Client: The site on this target, 50S ribosomal protein L24 from Bertelyvirus, mixes hydrophobic side chains with acidic and basic ones across strands and loops. How does an antibody Fv cover the greasy parts without stranding the charges?

The target is MSPTEVKKKIKVGSRVRIRKGTPVFAEGHGDKPVRTVARPSWVNVNTLTPRGKVGWIGSGNKQYLVAIGAIEDMEDFS

The starting Fv is VH: DVQLQESGPSLVKPSQTLSLTCSVTGDSITSGFWSWIRKFPGNRLEYMGYVDNQGSTNYNPSLKSRISITRDTSKNQYYLDLNSVTTEDTATYYCANAEGDYWGQGTLVTVSA VL: DIVLTQSPATLSVTPGNSVSLSCRASQSVGTDLHWYQQKSHESPRLLIKFASTLHSGIPSRFSGSGSGTDFTLSINSVETEDFGMYFCQQDLFLPFTFGGGTKLEIK

This is the structural model for those sequences.
Amino acid sequence: MSPTEVKKKIKVGSRVRIRKGTPVFAEGHGDKPVRTVARPSWVNVNTLTPRGKVGWIGSGNKQYLVAIGAIEDMEDFS
Amino acid sequence: DVQLQESGPSLVKPSQTLSLTCSVTGDSITSGFWSWIRKFPGNRLEYMGYVDNQGSTNYNPSLKSRISITRDTSKNQYYLDLNSVTTEDTATYYCANAEGDYWGQGTLVTVSA
Amino acid sequence: DIVLTQSPATLSVTPGNSVSLSCRASQSVGTDLHWYQQKSHESPRLLIKFASTLHSGIPSRFSGSGSGTDFTLSINSVETEDFGMYFCQQDLFLPFTFGGGTKLEIK
Repeated sequence: MSPTEVKKKIKVGSRVRIRKGTPVFAEGHGDKPVRTVARPSWVNVNTLTPRGKVGWIGSGNKQYLVAIGAIEDMEDFS
Repeated sequence: DVQLQESGPSLVKPSQTLSLTCSVTGDSITSGFWSWIRKFPGNRLEYMGYVDNQGSTNYNPSLKSRISITRDTSKNQYYLDLNSVTTEDTATYYCANAEGDYWGQGTLVTVSA
Repeated sequence: DIVLTQSPATLSVTPGNSVSLSCRASQSVGTDLHWYQQKSHESPRLLIKFASTLHSGIPSRFSGSGSGTDFTLSINSVETEDFGMYFCQQDLFLPFTFGGGTKLEIK
């Protein structure tokens, strides 16, 4: 699925794949990434923000954020 | 040109639900993110939450059990419901797009017995 | 929650003089820090977005600078219509938060 198609369809509840090499952010670390995605990873979207971030609940029951442009694919139920 | 306008009661009794409407003109609410913000006496602003372009919501955790933001795309309106209000919920309530470019005029809601 | 601390709480200025208003974040917000003006009986008005980008229709005497935790709103040659409240706001992390405000008043 193209990045443009992902941006049009992505919503809370979508299952999406994050591109390898993507910086991941969490509260408490500001704009400093807490990690970089080591291999393409699937997450369940919990949040879309007005400034183009996509969030999920991960390790430690914490919210993690990436830029929406880092989403390379999503599940298609057509 | 985008315009927003709040409407609803100005007086609500404790324990009741505060319900407000934001009417949006000049753009479709399905094209943006839409928020509720309130200003308390003493000039403190609180970001209450927003609804995204797909209809999903994000709430300030301080309000999580009491707040609901909904929308009606056919009327181009979105709504605030705040349950179980107390006098501490007395504030001026604003609707705004989430980026803050456009704001309603604000409506004072007083919570009083 | 990210706390935004604005200083001073009140700033008295004679029109024509220049002023700077401070906003300090408890964690780095990068450049996701925005400035609003609110005059008595009016809604907030966006002045500066992304720390330093002047919003459409805002006079060029307003400017913003900073990144991370320390941000400044500057007003060059304050005019009488500039008196009112000024708030900073971050929207990097939920919940989004506002600073406590700086009141700009005539000296």

Consultant: Each mutation tests part of that problem against the baseline, the best design so far. Structures and outcomes alike come from computer prediction and are not measured. Numbering is sequential along each chain; antibody residues carry VH or VL, and unprefixed residues belong to the target.

Client: What does VH F33->Q do in CDR-H1?

Consultant: It is predicted to bind much worse. The phenylalanine lies against L48, T49 and P50, whereas glutamine yields no reliable model of the complex. A polar amide probably covers this largely nonpolar stretch poorly.

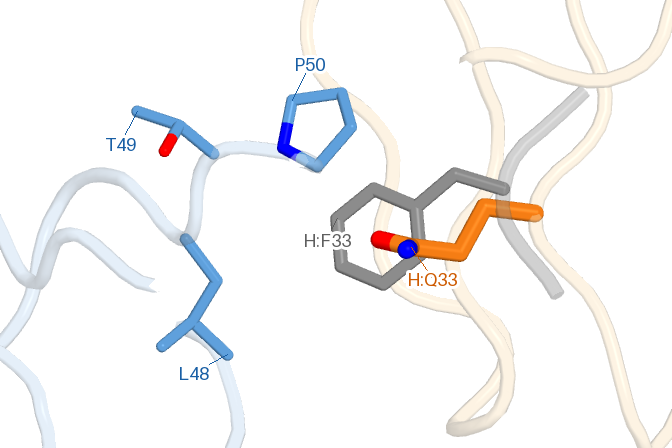
VH F33->Q beside target L48, T49 and P50, with the old side chain gray, the new one orange and target residues blue. Only one of the repeated predictions is pictured each time, with dashes for its possible hydrogen bonds; a bond that most other predictions lack is treated as absent in the text.

Client: And VH F33->W/VH N58->L?

Consultant: Predicted affinity decreases sharply, again without a trustworthy bound structure. Tryptophan may be too bulky for the phenylalanine's place, but VH N58, which grazes T47 and L48 from CDR-H2, changes too, so the cause is uncertain.

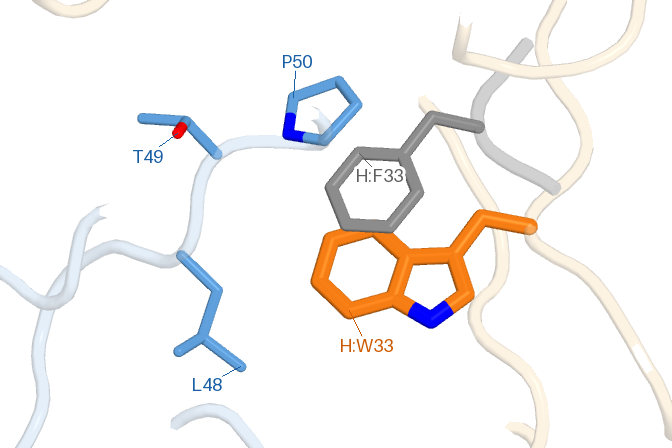
VH F33->W near target L48, T49 and P50.

Client: What about VL F50->E in CDR-L2?

Consultant: The prediction is essentially unchanged, so the baseline stays. The ring rests against R51; glutamate hardly reaches it and forms no salt bridge. VL D32 gains contact with that arginine, perhaps compensating.

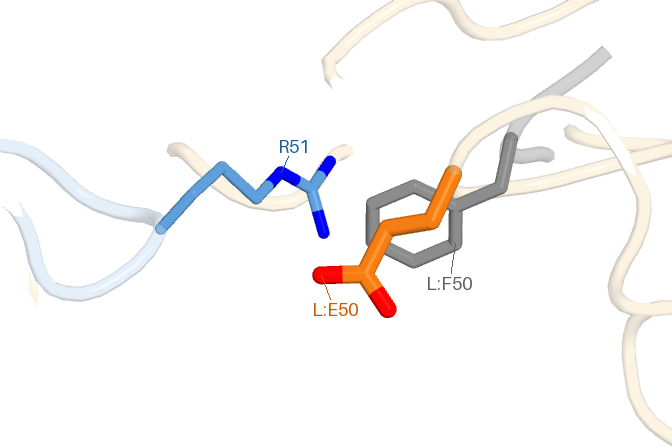
VL F50->E near target R51.

Client: How does VL L92->F fare in CDR-L3?

Consultant: It comes out ahead in the prediction and becomes the baseline. Leucine only skims G30, D31 and L65, while phenylalanine settles against F25, D31 and K53. The broader ring plausibly fills space that leucine leaves open.

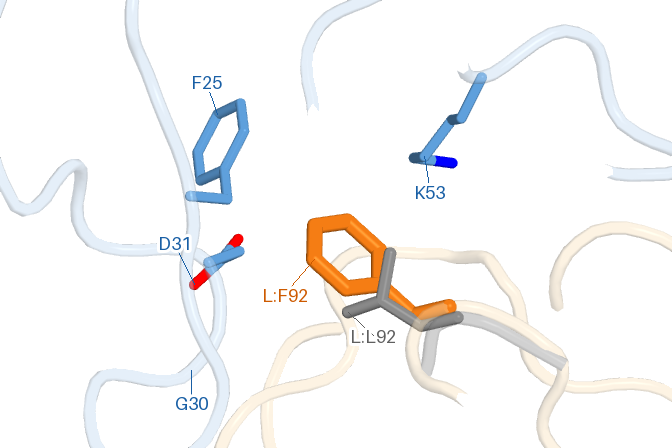
VL L92->F with target F25, G30, D31 and K53.

Client: And next door, VL F93->W?

Consultant: This is predicted to improve binding and is carried forward. Tryptophan keeps the phenylalanine's contacts with F25, A26, E27, G30 and L65, reaches Q63, and hydrogen-bonds to the G30 backbone. Indole offers both more surface and an NH donor, which likely explains the gain. The VL G30 backbone also bonds to D31.

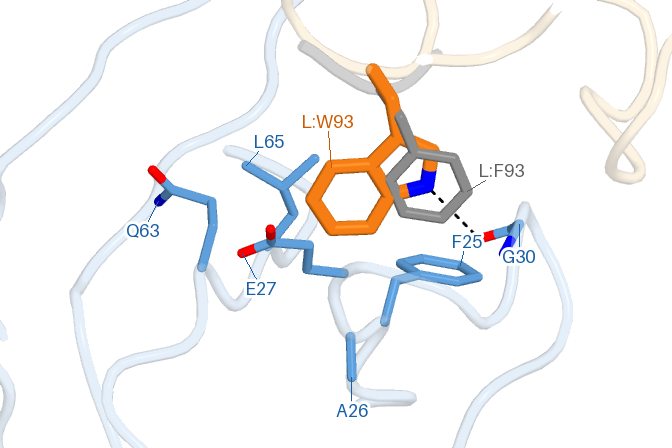
VL F93->W amid target F25, A26, E27, G30, Q63 and L65.

Client: What happens with VL G30->A/VL D32->L in CDR-L1?

Consultant: The pair falls far behind in the prediction. Alanine touches D31 but loses the glycine's backbone hydrogen bond to it. Leucine leans on R51, where aspartate sits loosely near R51 and K53. Either the lost bond or removing an acid beside basic residues could be responsible.

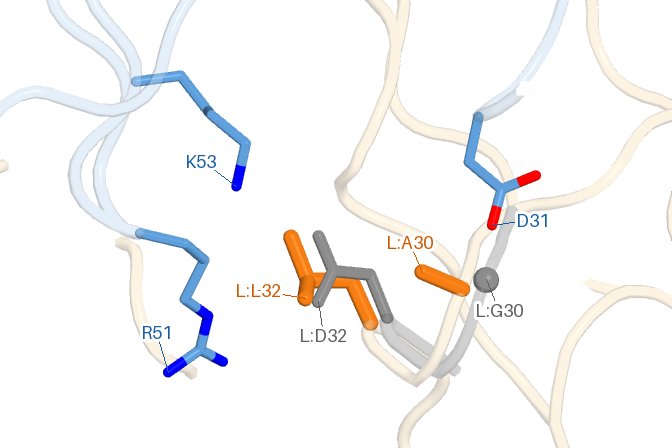
VL G30->A/VL D32->L near target D31, R51 and K53.

Client: What does VL F92->T give?

Consultant: A large decrease in predicted affinity. The ring spans F25, D31, K53 and L65, while threonine just brushes L65 and seems too small for the space. The backbone hydrogen bonds from VL S28 and VL G30 to D31 also disappear.

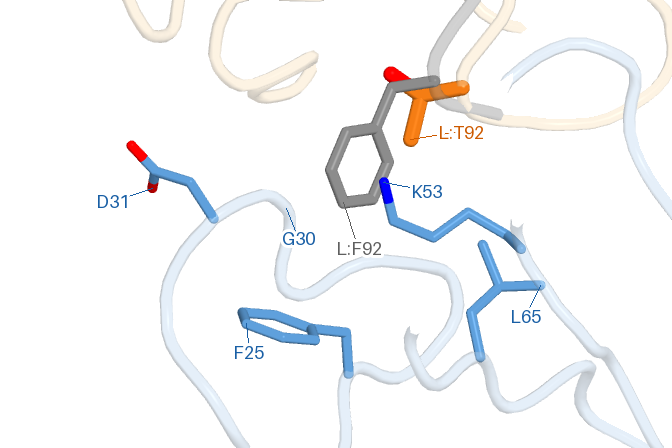
VL F92->T with target F25, G30, D31, K53 and L65.

Client: And VL L94->V in CDR-L3?

Consultant: It is predicted to bind about equally and is not kept. Leucine scarcely meets T47 and valine makes no lasting contact, so little seems at stake.

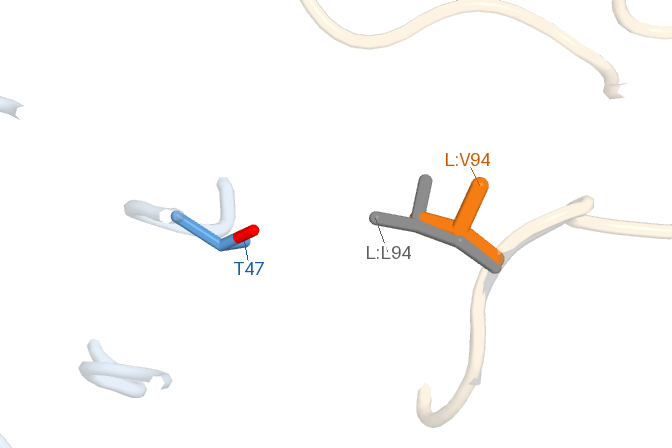
VL L94->V near target T47.

Client: How about VH N58->Y?

Consultant: Predicted affinity holds level. Asparagine is marginal to T47 and L48 in this baseline, and tyrosine finds no consistent partner despite its size.

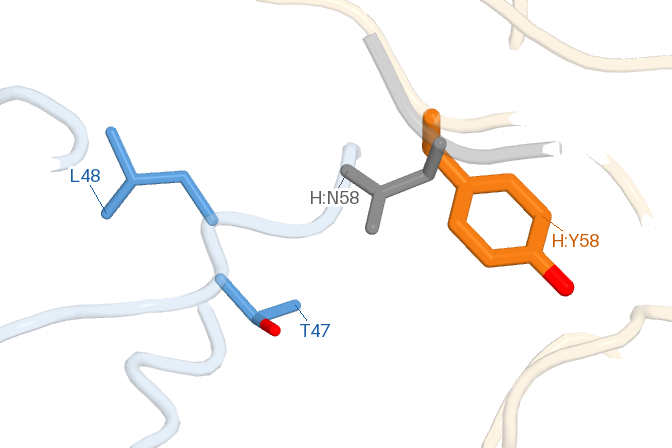
VH N58->Y near target T47 and L48.

Client: What does VH E99->P do in CDR-H3?

Consultant: It comes out even in the prediction, leaving the baseline in place. Proline gives up the glutamate's packing against R51 but retains the backbone hydrogen bond to it. The acid itself therefore looks dispensable.

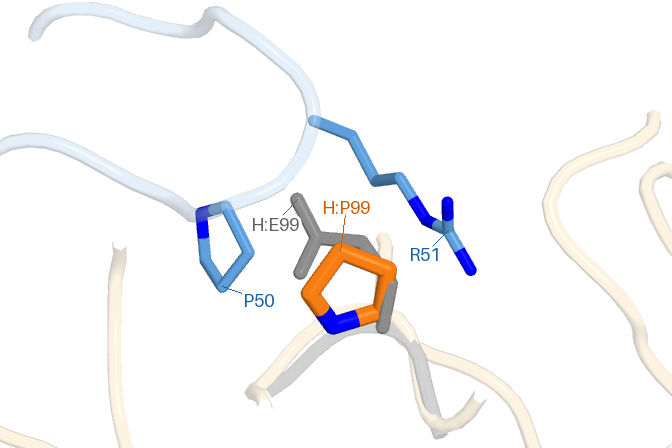
VH E99->P beside target P50 and R51.

Client: And VH E99->T/VL L94->M?

Consultant: Together they are predicted to bind better, and both enter the baseline. Threonine loses the backbone bond to R51 but nestles against both P50 and R51, and VH Y50 gains packing with L48. Methionine has no persistent target contact. That points toward threonine, though neither mutation is tested alone.

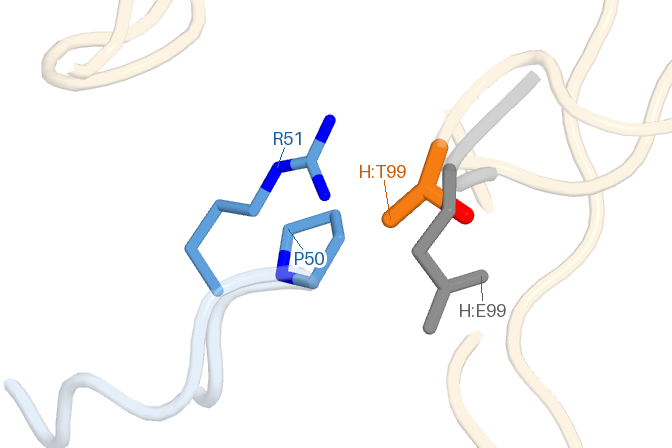
VH E99->T beside target P50 and R51.

Client: What about VL D91->W in CDR-L3?

Consultant: It is predicted to impair binding. Aspartate forms a salt bridge with R51; tryptophan covers P50 and R51 but cannot pair with the charge, and VH T99 loses P50. Added surface apparently does not repay those losses.

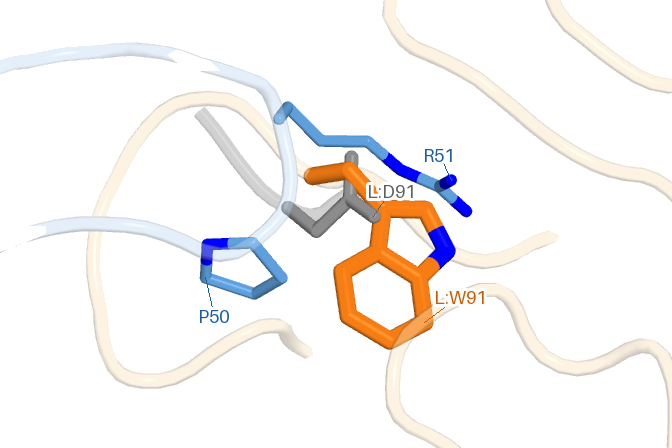
VL D91->W beside target P50 and R51.

Client: How does VH F33->V/VH S56->K fare?

Consultant: Predicted affinity drops steeply. Valine keeps only a glancing touch on P50, abandoning L48 and T49, while lysine in CDR-H2 contacts V12 as serine does. VH N58 also loses a hydrogen bond it makes to T47 in this baseline. The missing ring is the likelier cause, given the glutamine trial, but lysine may contribute.

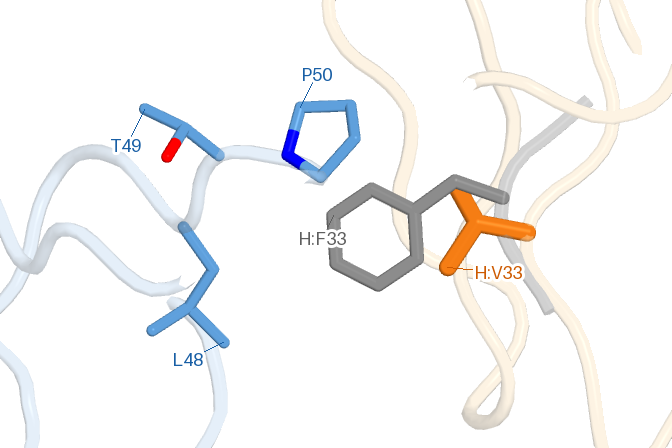
VH F33->V near target L48, T49 and P50.

Client: And VL W93->S?

Consultant: It is predicted to bind far worse. Serine holds none of the indole's contacts, from F25 to L65, nor its bond to G30. VL Q27 also lets go of G28 and G30, suggesting that the large ring steadies its neighbors.

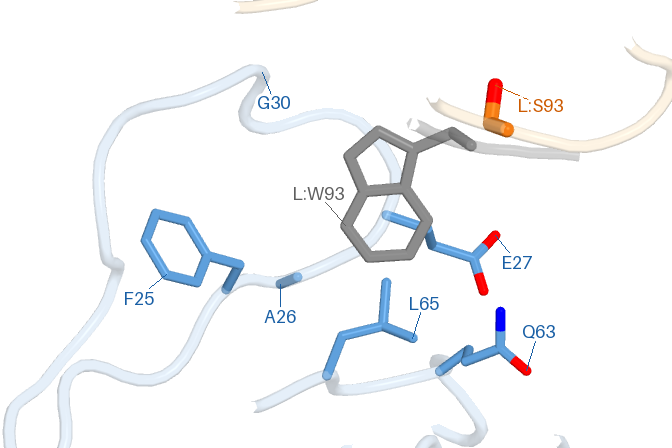
VL W93->S with target F25, A26, E27, G30, Q63 and L65.

Client: What happens with VL F92->K?

Consultant: It comes out behind in the prediction. Lysine forms a salt bridge with D31 but gives up F25, K53 and L65. That charge pair seems worth less than the ring's coverage, although the penalty is milder than with threonine.

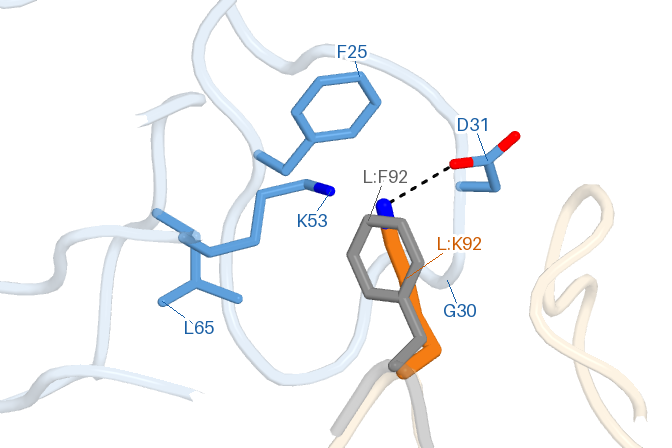
VL F92->K with target F25, G30, D31, K53 and L65.

Client: What about VL V29->L in CDR-L1?

Consultant: Predicted binding is about the same, so valine stays. Both side chains only skirt D31, and the contacts that shift elsewhere have no apparent net effect.

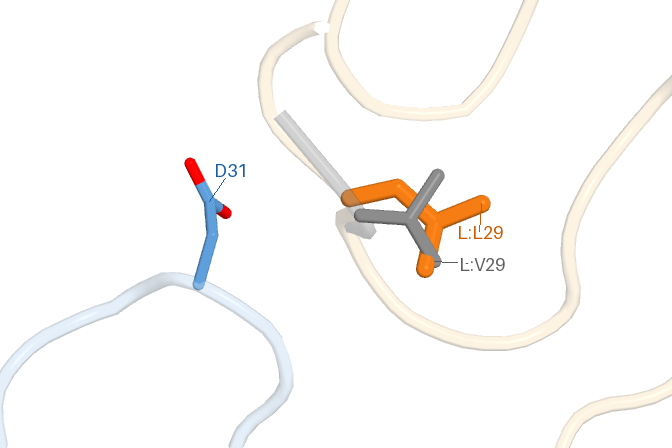
VL V29->L near target D31.

Client: And VH Y50->I in CDR-H2?

Consultant: Predicted affinity decreases. Tyrosine hydrogen-bonds to the L48 backbone and lies against L48 and P50. Isoleucine, shorter and lacking a hydroxyl, hardly reaches either, so both reach and hydrogen bonding probably matter.

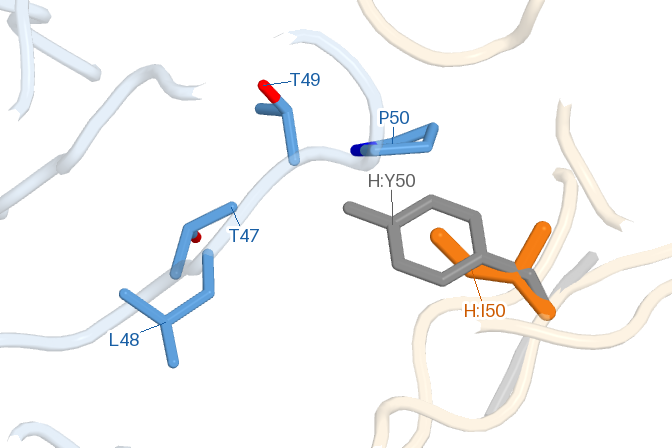
VH Y50->I with target T47, L48, T49 and P50.

Client: What does VH A98->G/VL S28->Y do?

Consultant: The pair is predicted to impair binding. In CDR-H3, glycine lacks the methyl group that meets P50. In CDR-L1, tyrosine keeps the backbone bond with D31 but trades serine's other bond to it for hydrogen bonding and packing with K32. Either change could account for the decline.

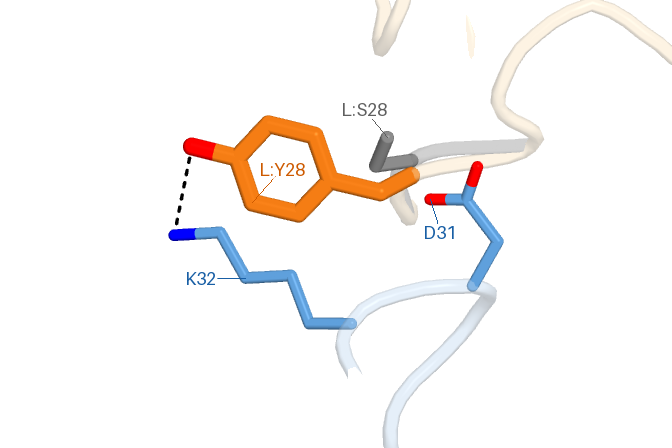
VL S28->Y beside target D31 and K32.

Client: Which design is best overall?

Consultant: The one carrying VH E99->T/VL L92->F/VL F93->W/VL L94->M. It is predicted to bind far better than the start, with a confidently modelled interface.

Its sequence is VH: DVQLQESGPSLVKPSQTLSLTCSVTGDSITSGFWSWIRKFPGNRLEYMGYVDNQGSTNYNPSLKSRISITRDTSKNQYYLDLNSVTTEDTATYYCANATGDYWGQGTLVTVSA VL: DIVLTQSPATLSVTPGNSVSLSCRASQSVGTDLHWYQQKSHESPRLLIKFASTLHSGIPSRFSGSGSGTDFTLSINSVETEDFGMYFCQQDFWMPFTFGGGTKLEIK

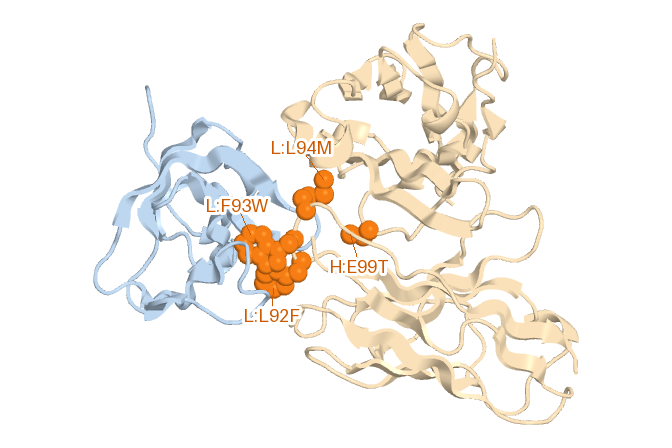
The whole final complex, with the target pale blue, the binder pale orange and side chains that differ from the start as orange spheres.

Client: So what does this target want from a binder?

Consultant: The predictions favor aromatic coverage in two places. The patch around F25 and L65 takes phenylalanine at VL 92 and tryptophan at VL 93, whose indole can also bond to the G30 backbone. The stretch from L48 to P50 takes phenylalanine at VH 33 and a hydrogen-bonding tyrosine at VH 50. Alongside these, R51 is best served by aspartate at VL 91, and threonine at VH 99 belongs to a favorable pair. More tentatively, keep the CDR-L1 hydrogen bonds to D31, along with VL D32 and VH A98.

The predictions argue against replacing those rings with small or polar side chains, trading the ring at VL 92 for a charge pair, or trading the R51 salt bridge for bulk. VL 29, VL 50, VL 94 and VH 58 tolerate the single mutations tried, with no predicted gain.